The target is a bacterial phosphoesterase, with this sequence: MKIGVMSDTHLAHVSDELKTIVEEVFRDTDLILHAGDIVSGRVLSYLESAGVIAVCGNMDYPDVSETLPLKRTLTAGDFKIGLTHGYGSPHGLAQRLRPAFGQIDCLIFGHSHQAMNRQEGSTLYFNPGTALGSVRGRGHSVGLLRLTDRIQGEIIELRSE

The starting nanobody, numbered sequentially along its chain, is: QVQLVETGGGSVQAGDSLTLSCAASERRIFRYVIGWYRQVPGKEREPVAALIPYDDKTNYADSVEGRFTISRDNAKNTMYLRMSSLKPEDTAVYYCAAKLASSSSDEFDYWGQGTQVTVSS

All structures and binding outcomes here come from computation, and none is measured.

The first variant changes the binder's Ser102 to Ile. This CDR3 serine hydrogen-bonds to the backbone of target Glu48 and rests against Glu48 and Gly51. As modeled, the substitution appears to impair binding. The complex has no reliable pose, and the likely cost is that isoleucine removes the hydroxyl while adding bulk close to the target's backbone.

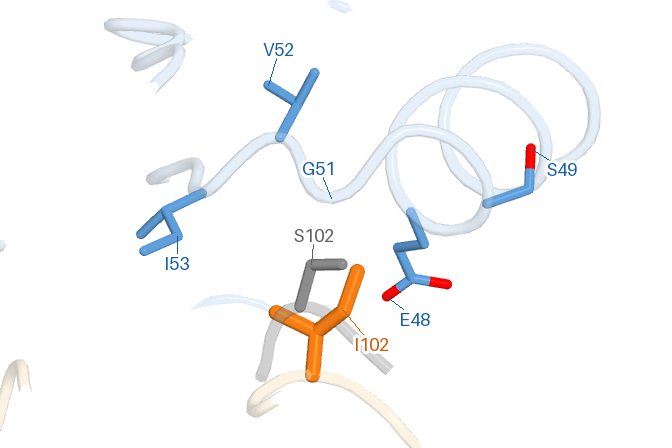
Ser102 to Ile near target Glu48, Gly51 and Ile53, with the old side chain gray, the new one orange and target residues blue. Here and below, any dashes link polar atoms that lie close in one sampled model; a bond that most other predictions lack is treated as absent in the text.

The next variant pairs Ala101 to Ile with Ser102 to Met. Beside the serine's contacts with target Glu48 and Gly51, the alanine only grazes target Ile53. If we introduce both, the prediction is looser binding. No dependable pose emerges. Two larger hydrophobic residues may crowd CDR3, though their effects cannot be separated.

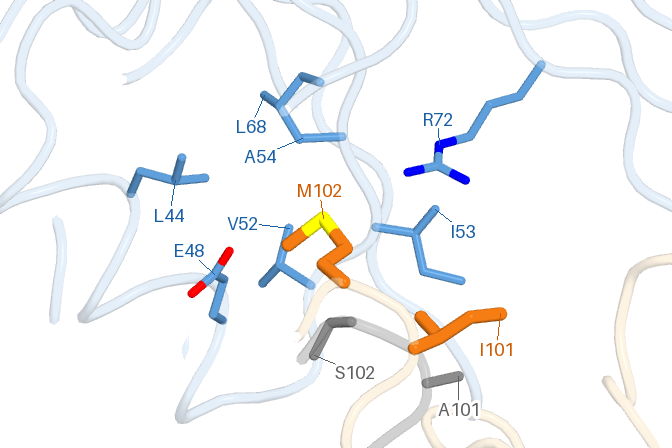
Ala101 to Ile and Ser102 to Met near target Glu48, Val52 and Ile53.

In CDR2, a variant combines Tyr54 to Phe with Asp55 to Glu. The tyrosine lies against target Ile53 and Leu74 and makes a backbone-to-backbone hydrogen bond with Thr75, while the aspartate just brushes target Thr73 and Leu74. The pair likely makes the nanobody a tighter binder, and this variant becomes the parent. Phe54 keeps the tyrosine's contacts and adds target Leu31, whereas Glu55 has no stable partner. A ring without a hydroxyl plausibly suits this hydrophobic patch, but neither substitution is tested alone.

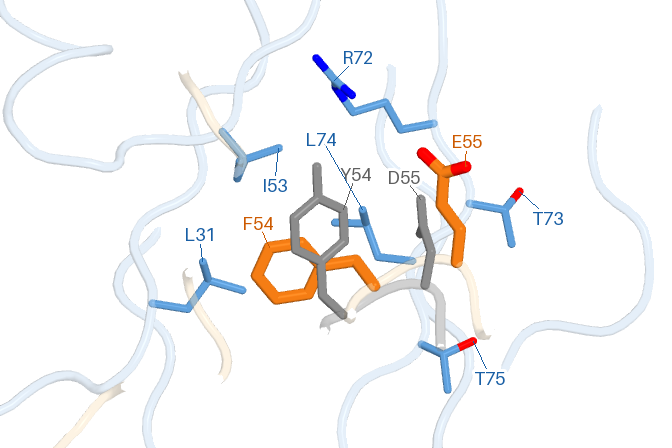
Tyr54 to Phe and Asp55 to Glu near target Leu31, Ile53, Leu74 and Thr75.

Ser102 to Thr adds a methyl group to the CDR3 residue that hydrogen-bonds to target Glu48 and touches Gly51. Predicted affinity stands below that of the parent. Threonine retains those contacts and reaches target Ile53, but the binder's Phe54 loses target Leu31 and its Leu100 loses target Gly51. The methyl seems to shift the neighboring loops, so a hydroxyl alone is not enough.

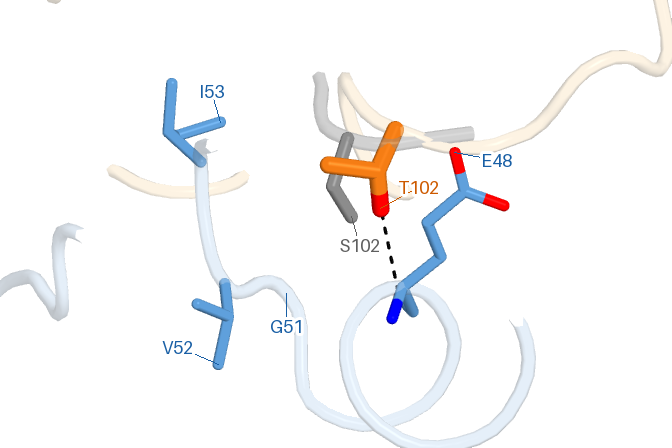
Ser102 to Thr near target Glu48, Gly51, Val52 and Ile53.

Phe54 to His comes together with Ala101 to Phe. The parent's Phe54 covers target Leu31, Ile53 and Leu74 and pairs with the Thr75 backbone, and Ala101 has only a glancing contact with target Ile53. In the model, the combination appears to weaken binding. The pose is uncertain. A polar ring on the hydrophobic patch or a bulky ring in CDR3 could be responsible.

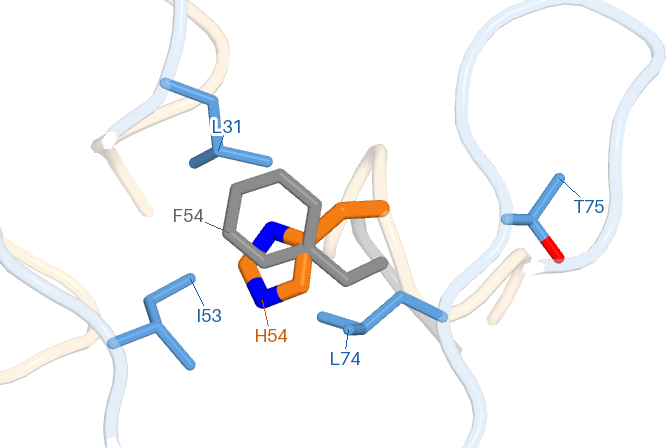
Phe54 to His near target Leu31, Ile53, Leu74 and Thr75.

Leu100 to His replaces a CDR3 side chain that sits against target Ser49 and Gly51. With this substitution, we expect much looser binding. The nanobody can no longer be placed with confidence. Glycine leaves the target's backbone exposed, and leucine probably covers that spot better than a flat, polar imidazole can.

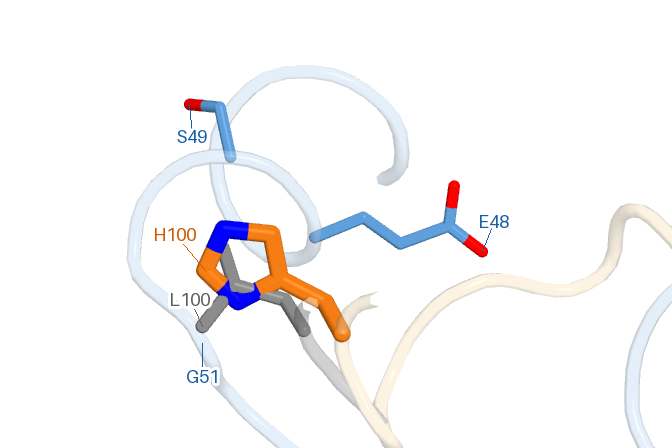
Leu100 to His near target Glu48, Ser49 and Gly51.

Another CDR2 variant makes Phe54 to Tyr and Asp56 to Trp. Phe54 contacts target Leu31, Ile53, Leu74 and the Thr75 backbone, and Asp56 both touches and hydrogen-bonds to Thr75. The result is predicted to bind neither tighter nor looser, and the parent is kept. Tyr54 gives up only Leu31, Trp56 leans on Thr75 without the hydrogen bond, and the binder's Arg28 loses its bond to the target Thr29 backbone. Tryptophan's broad surface may offset these losses, or they may simply matter little.

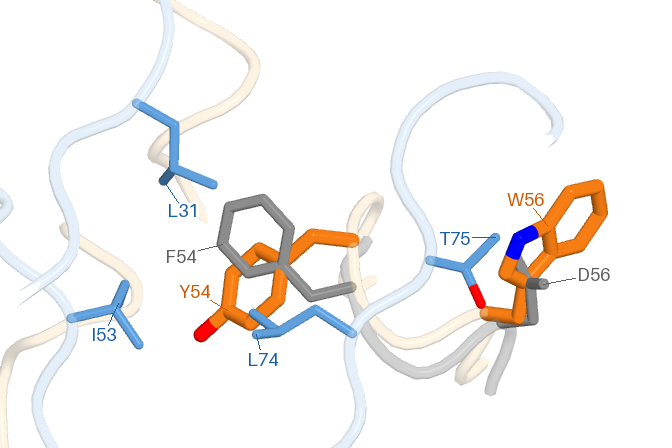
Phe54 to Tyr and Asp56 to Trp near target Leu31, Ile53, Leu74 and Thr75.

Arg31 to Asn in CDR1 is paired with Ser104 to Tyr in CDR3. The arginine hydrogen-bonds to the backbone of target Thr29 and Asp30, while the serine scarcely meets target Glu48. Computed affinity falls far below the parent's. There is no trustworthy pose to inspect. Asparagine may be too short to reach the arginine's partners, although the new tyrosine could also interfere.

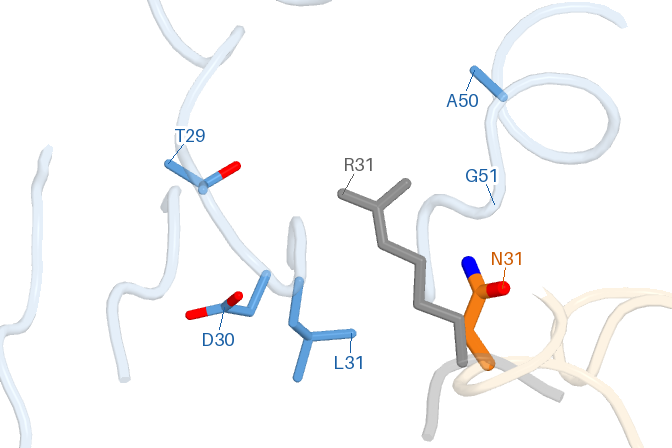
Arg31 to Asn near target Thr29, Asp30, Leu31 and Ala50.

The following variant joins Phe54 to His with Ser102 to Val. The phenylalanine lies on target Leu31, Ile53 and Leu74, and the serine bonds to the target Glu48 backbone. Modeled together, the substitutions appear to impair binding severely. No clear pose is found. One makes a hydrophobic contact more polar and the other removes a hydroxyl, so both may contribute.

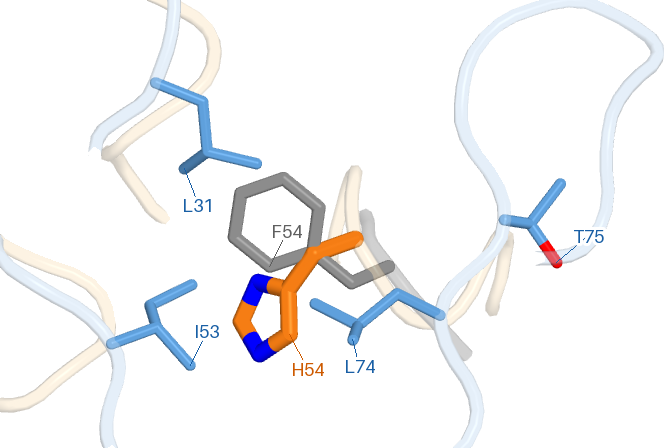
Phe54 to His beside target Leu31, Ile53, Leu74 and Thr75.

Ser102 to Gly removes the side chain that meets target Glu48 and Gly51. If we introduce it, we see looser binding in the prediction. Glycine loses the hydrogen bond and only skims target Glu48, Val52 and Ile53. Elsewhere, the binder's Arg31 gains contact with target Asp30, its Asp56 forms a salt bridge with target Lys80, and its Ser104 hydrogen-bonds to target Glu48. These gains evidently fall short, suggesting that position 102 needs serine's hydroxyl as well as its small size.

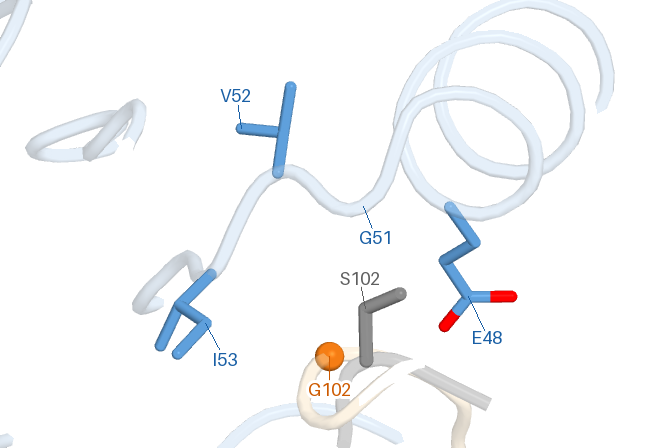
Ser102 to Gly near target Glu48, Gly51, Val52 and Ile53.

Two CDR1 residues change together, Arg28 to Phe and Arg31 to Phe. Arg28 hydrogen-bonds to the backbone of target Arg27 and Thr29, and Arg31 to that of target Thr29 and Asp30. This likely makes the nanobody a much looser binder than the parent. Its placement becomes unreliable. Phenylalanine side chains cannot donate hydrogen bonds, which probably leaves this target loop without partners.

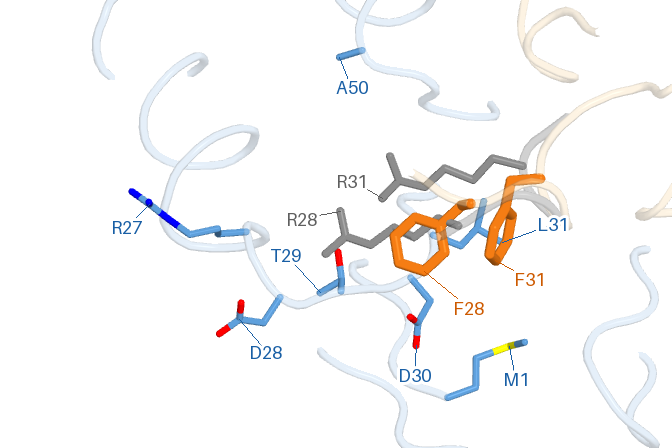
Arg28 to Phe and Arg31 to Phe near target Arg27, Thr29 and Asp30, with the variant laid onto the parent's pose.

In CDR3, Ser102 to Tyr accompanies Ser104 to Asn. Ser102 bonds to target Glu48 and touches Gly51, whereas Ser104 is only marginally in contact with Glu48. Expected affinity stands far below that of the parent. The model settles on no convincing pose. Tyrosine probably carries its hydroxyl too far out to replace serine's, though Asn104 may share the blame.

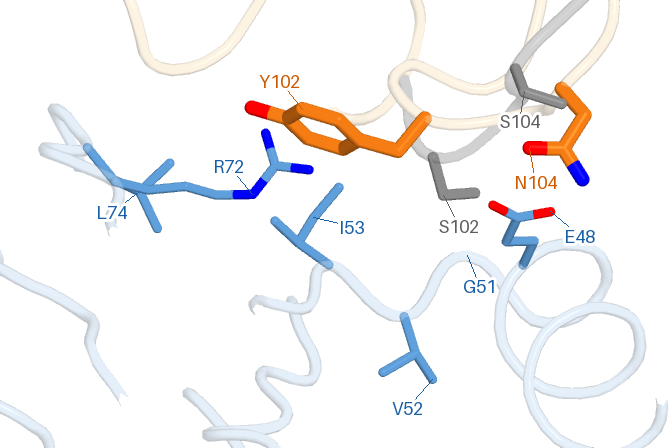
Ser102 to Tyr and Ser104 to Asn near target Glu48, Gly51 and Ile53, with the variant laid onto the parent's pose.

Pro53 to Val alters a CDR2 residue with no lasting target contact. As modeled, it appears to enhance binding, and this variant becomes the parent. Val53 also stays off the target, but the binder's Arg31 gains another hydrogen bond to target Thr29 and packs against target Leu31 and Ile32. The binder's Arg28 and Phe54 lose their bonds to the backbone of target Thr29 and Thr75, respectively. The benefit is presumably indirect, with removal of the rigid proline letting the loops settle differently.

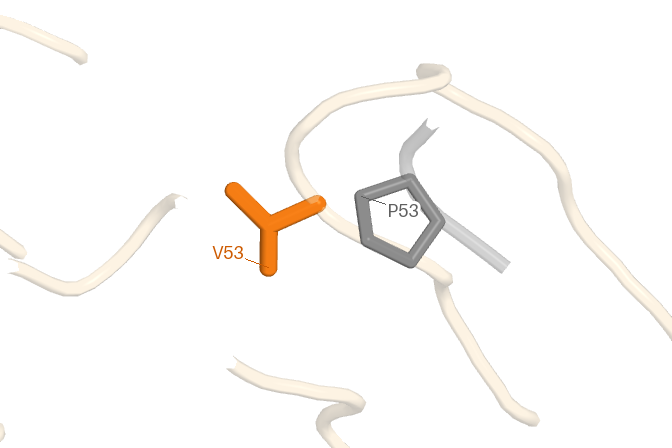
Pro53 to Val, with no target residue near enough to be drawn.

Ser102 to Ile is tried on the new parent, where serine still bonds to target Glu48 and touches Gly51. This time the prediction is much looser binding. Again there is no reliable pose, suggesting that the CDR2 change has not relaxed the preference for a small polar residue here.

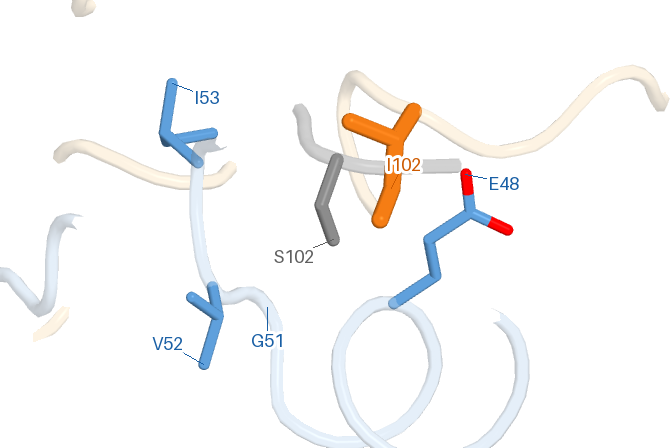
Ser102 to Ile near target Glu48, Gly51, Val52 and Ile53.

A CDR1 variant combines Arg27 to Ser with Arg28 to Phe. The binder's Arg27 has no persistent target contact, and Arg28 now only brushes target Arg27 and Thr29. The pair likely makes a far looser binder. Neither new residue engages the target. The binder's Phe30 loses target Asp30, and Arg31 loses its added Thr29 bond and its Ile32 contact. Meanwhile, Phe54 regains its bond to target Thr75, and Glu55 forms a salt bridge with target Arg72. These mixed changes do not fully explain so large a drop, although CDR1 may have shifted.

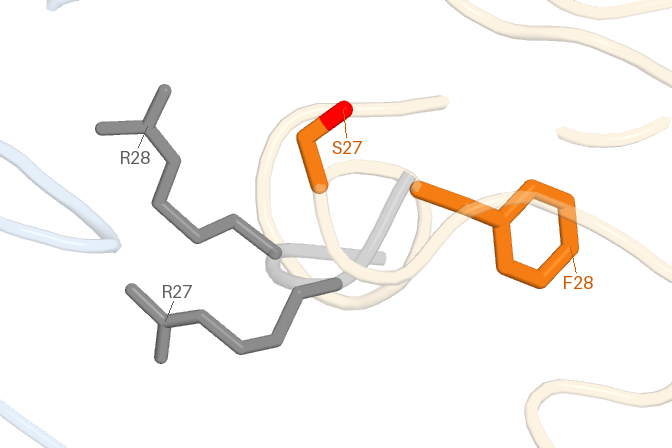
Arg27 to Ser and Arg28 to Phe, with the parent laid onto the variant's pose and no target residue near enough to be drawn.

Arg31 to Tyr replaces a CDR1 residue that now hydrogen-bonds to the backbone of target Thr29, Asp30 and Ala50, bonds further to Thr29, and lies against Leu31 and Ile32. Predicted affinity stands far below the parent's. Tyrosine rests on target Asp30, Leu31, Ala50 and Gly51 but makes none of those hydrogen bonds. This single substitution suggests that packing cannot replace arginine's long reach and multiple donors.

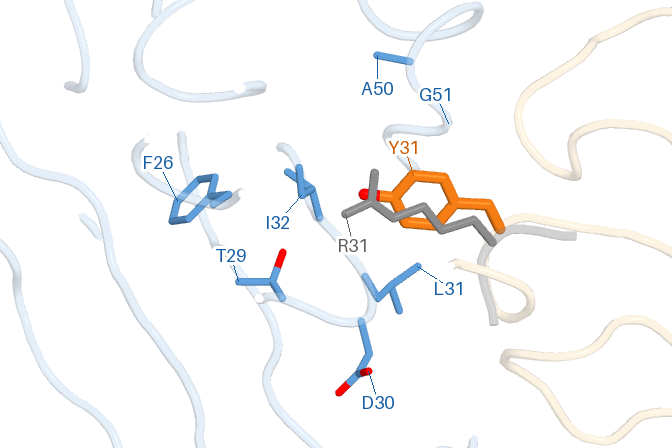
Arg31 to Tyr near target Thr29, Asp30, Leu31, Ala50 and Gly51.

Phe30 to Met changes the CDR1 residue lying against target Met1 and Asp30. In the model it appears to strengthen binding, and this variant becomes the parent. Met30 keeps target Met1 and trades Asp30 for Leu31 and Ala76. The binder's Phe54 leaves target Leu31 but gains Arg72 and recovers the Thr75 backbone bond, while Asp56 gains contact with target Thr75. A flexible hydrophobic chain probably fits here better than a rigid ring, allowing CDR2 to seat along the target strand.

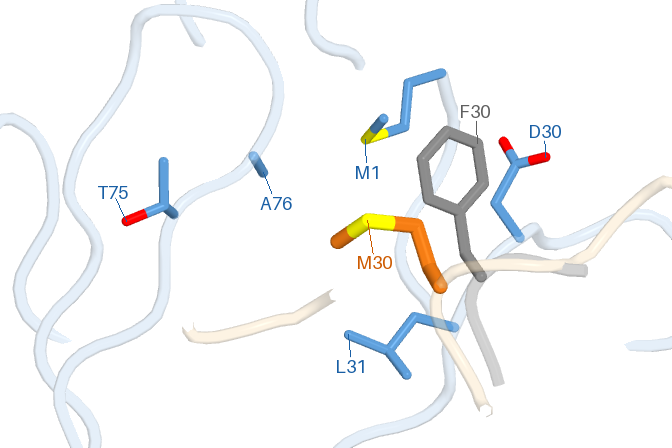
Phe30 to Met near target Met1, Asp30, Leu31 and Ala76.

Glu55 to Pro replaces a CDR2 residue that forms a salt bridge with target Arg72 in this parent. If we introduce it, we expect much looser binding. Proline only grazes target Thr73. The binder's Phe54 regains target Leu31 but loses the Thr75 backbone bond, and Met30 loses target Ala76. Removing the charge and constraining the loop's backbone probably both contribute.

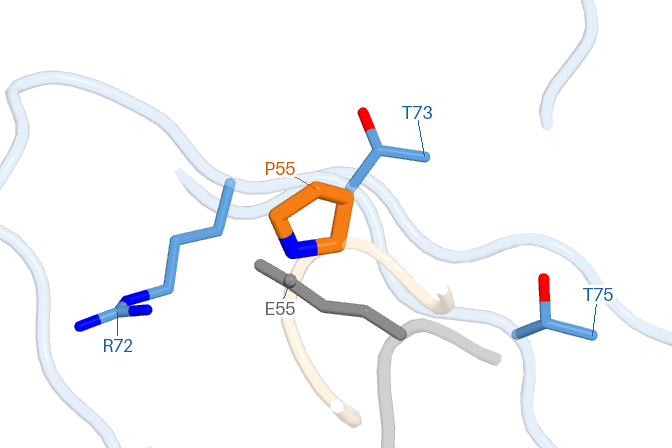
Glu55 to Pro near target Arg72, Thr73 and Thr75.

The best design overall carries Phe30 to Met, Pro53 to Val, Tyr54 to Phe and Asp55 to Glu. It is predicted to bind far better than the starting nanobody, with moderate confidence in the modeled interface.

Its sequence is: QVQLVETGGGSVQAGDSLTLSCAASERRIMRYVIGWYRQVPGKEREPVAALIVFEDKTNYADSVEGRFTISRDNAKNTMYLRMSSLKPEDTAVYYCAAKLASSSSDEFDYWGQGTQVTVSS

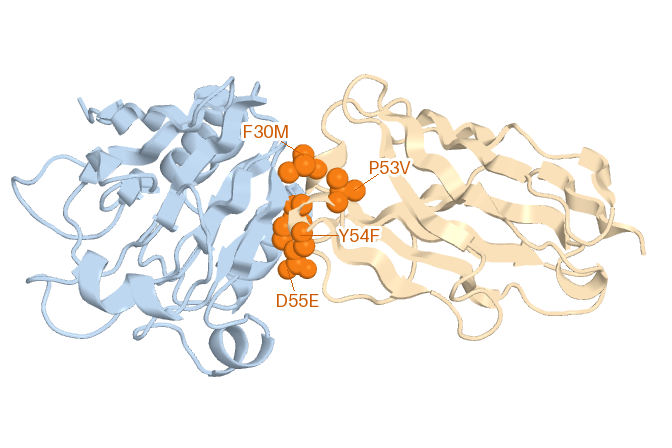
The final complex, with the target pale blue, the binder pale orange and the side chains that differ from the start as orange spheres.

The predictions favor a binder that covers the target's hydrophobic patch and hydrogen-bonds to the exposed backbone around it. In CDR1, they favor flexible Met30 against target Met1, Leu31 and Ala76, and Arg31 bonding to target Thr29 and Asp30. Every variant that replaces Arg31 fares far worse. The binder's Arg28, which ends up against target Asp30, is also worth keeping, although it is only replaced alongside other substitutions.

In CDR2, they favor valine over proline at the noncontacting position 53, and an aromatic residue at 54 over target Ile53 and Leu74, with its backbone paired to Thr75. Phenylalanine is retained there, and tyrosine is tolerated in combination with Trp56. Acidic Glu55 complements target Arg72, and Asp56 rests on target Thr75.

In CDR3, they favor hydrophobic Leu100 over target Gly51 and small, polar Ser102 at the target Glu48 backbone. No replacement tried at 102, larger or smaller, matches serine. The predictions argue against histidine at 100, proline at 55 and trading Arg31's hydrogen bonds for aromatic packing. On the weaker evidence of paired substitutions, they also disfavor histidine at 54 and added bulk at 101 or 104.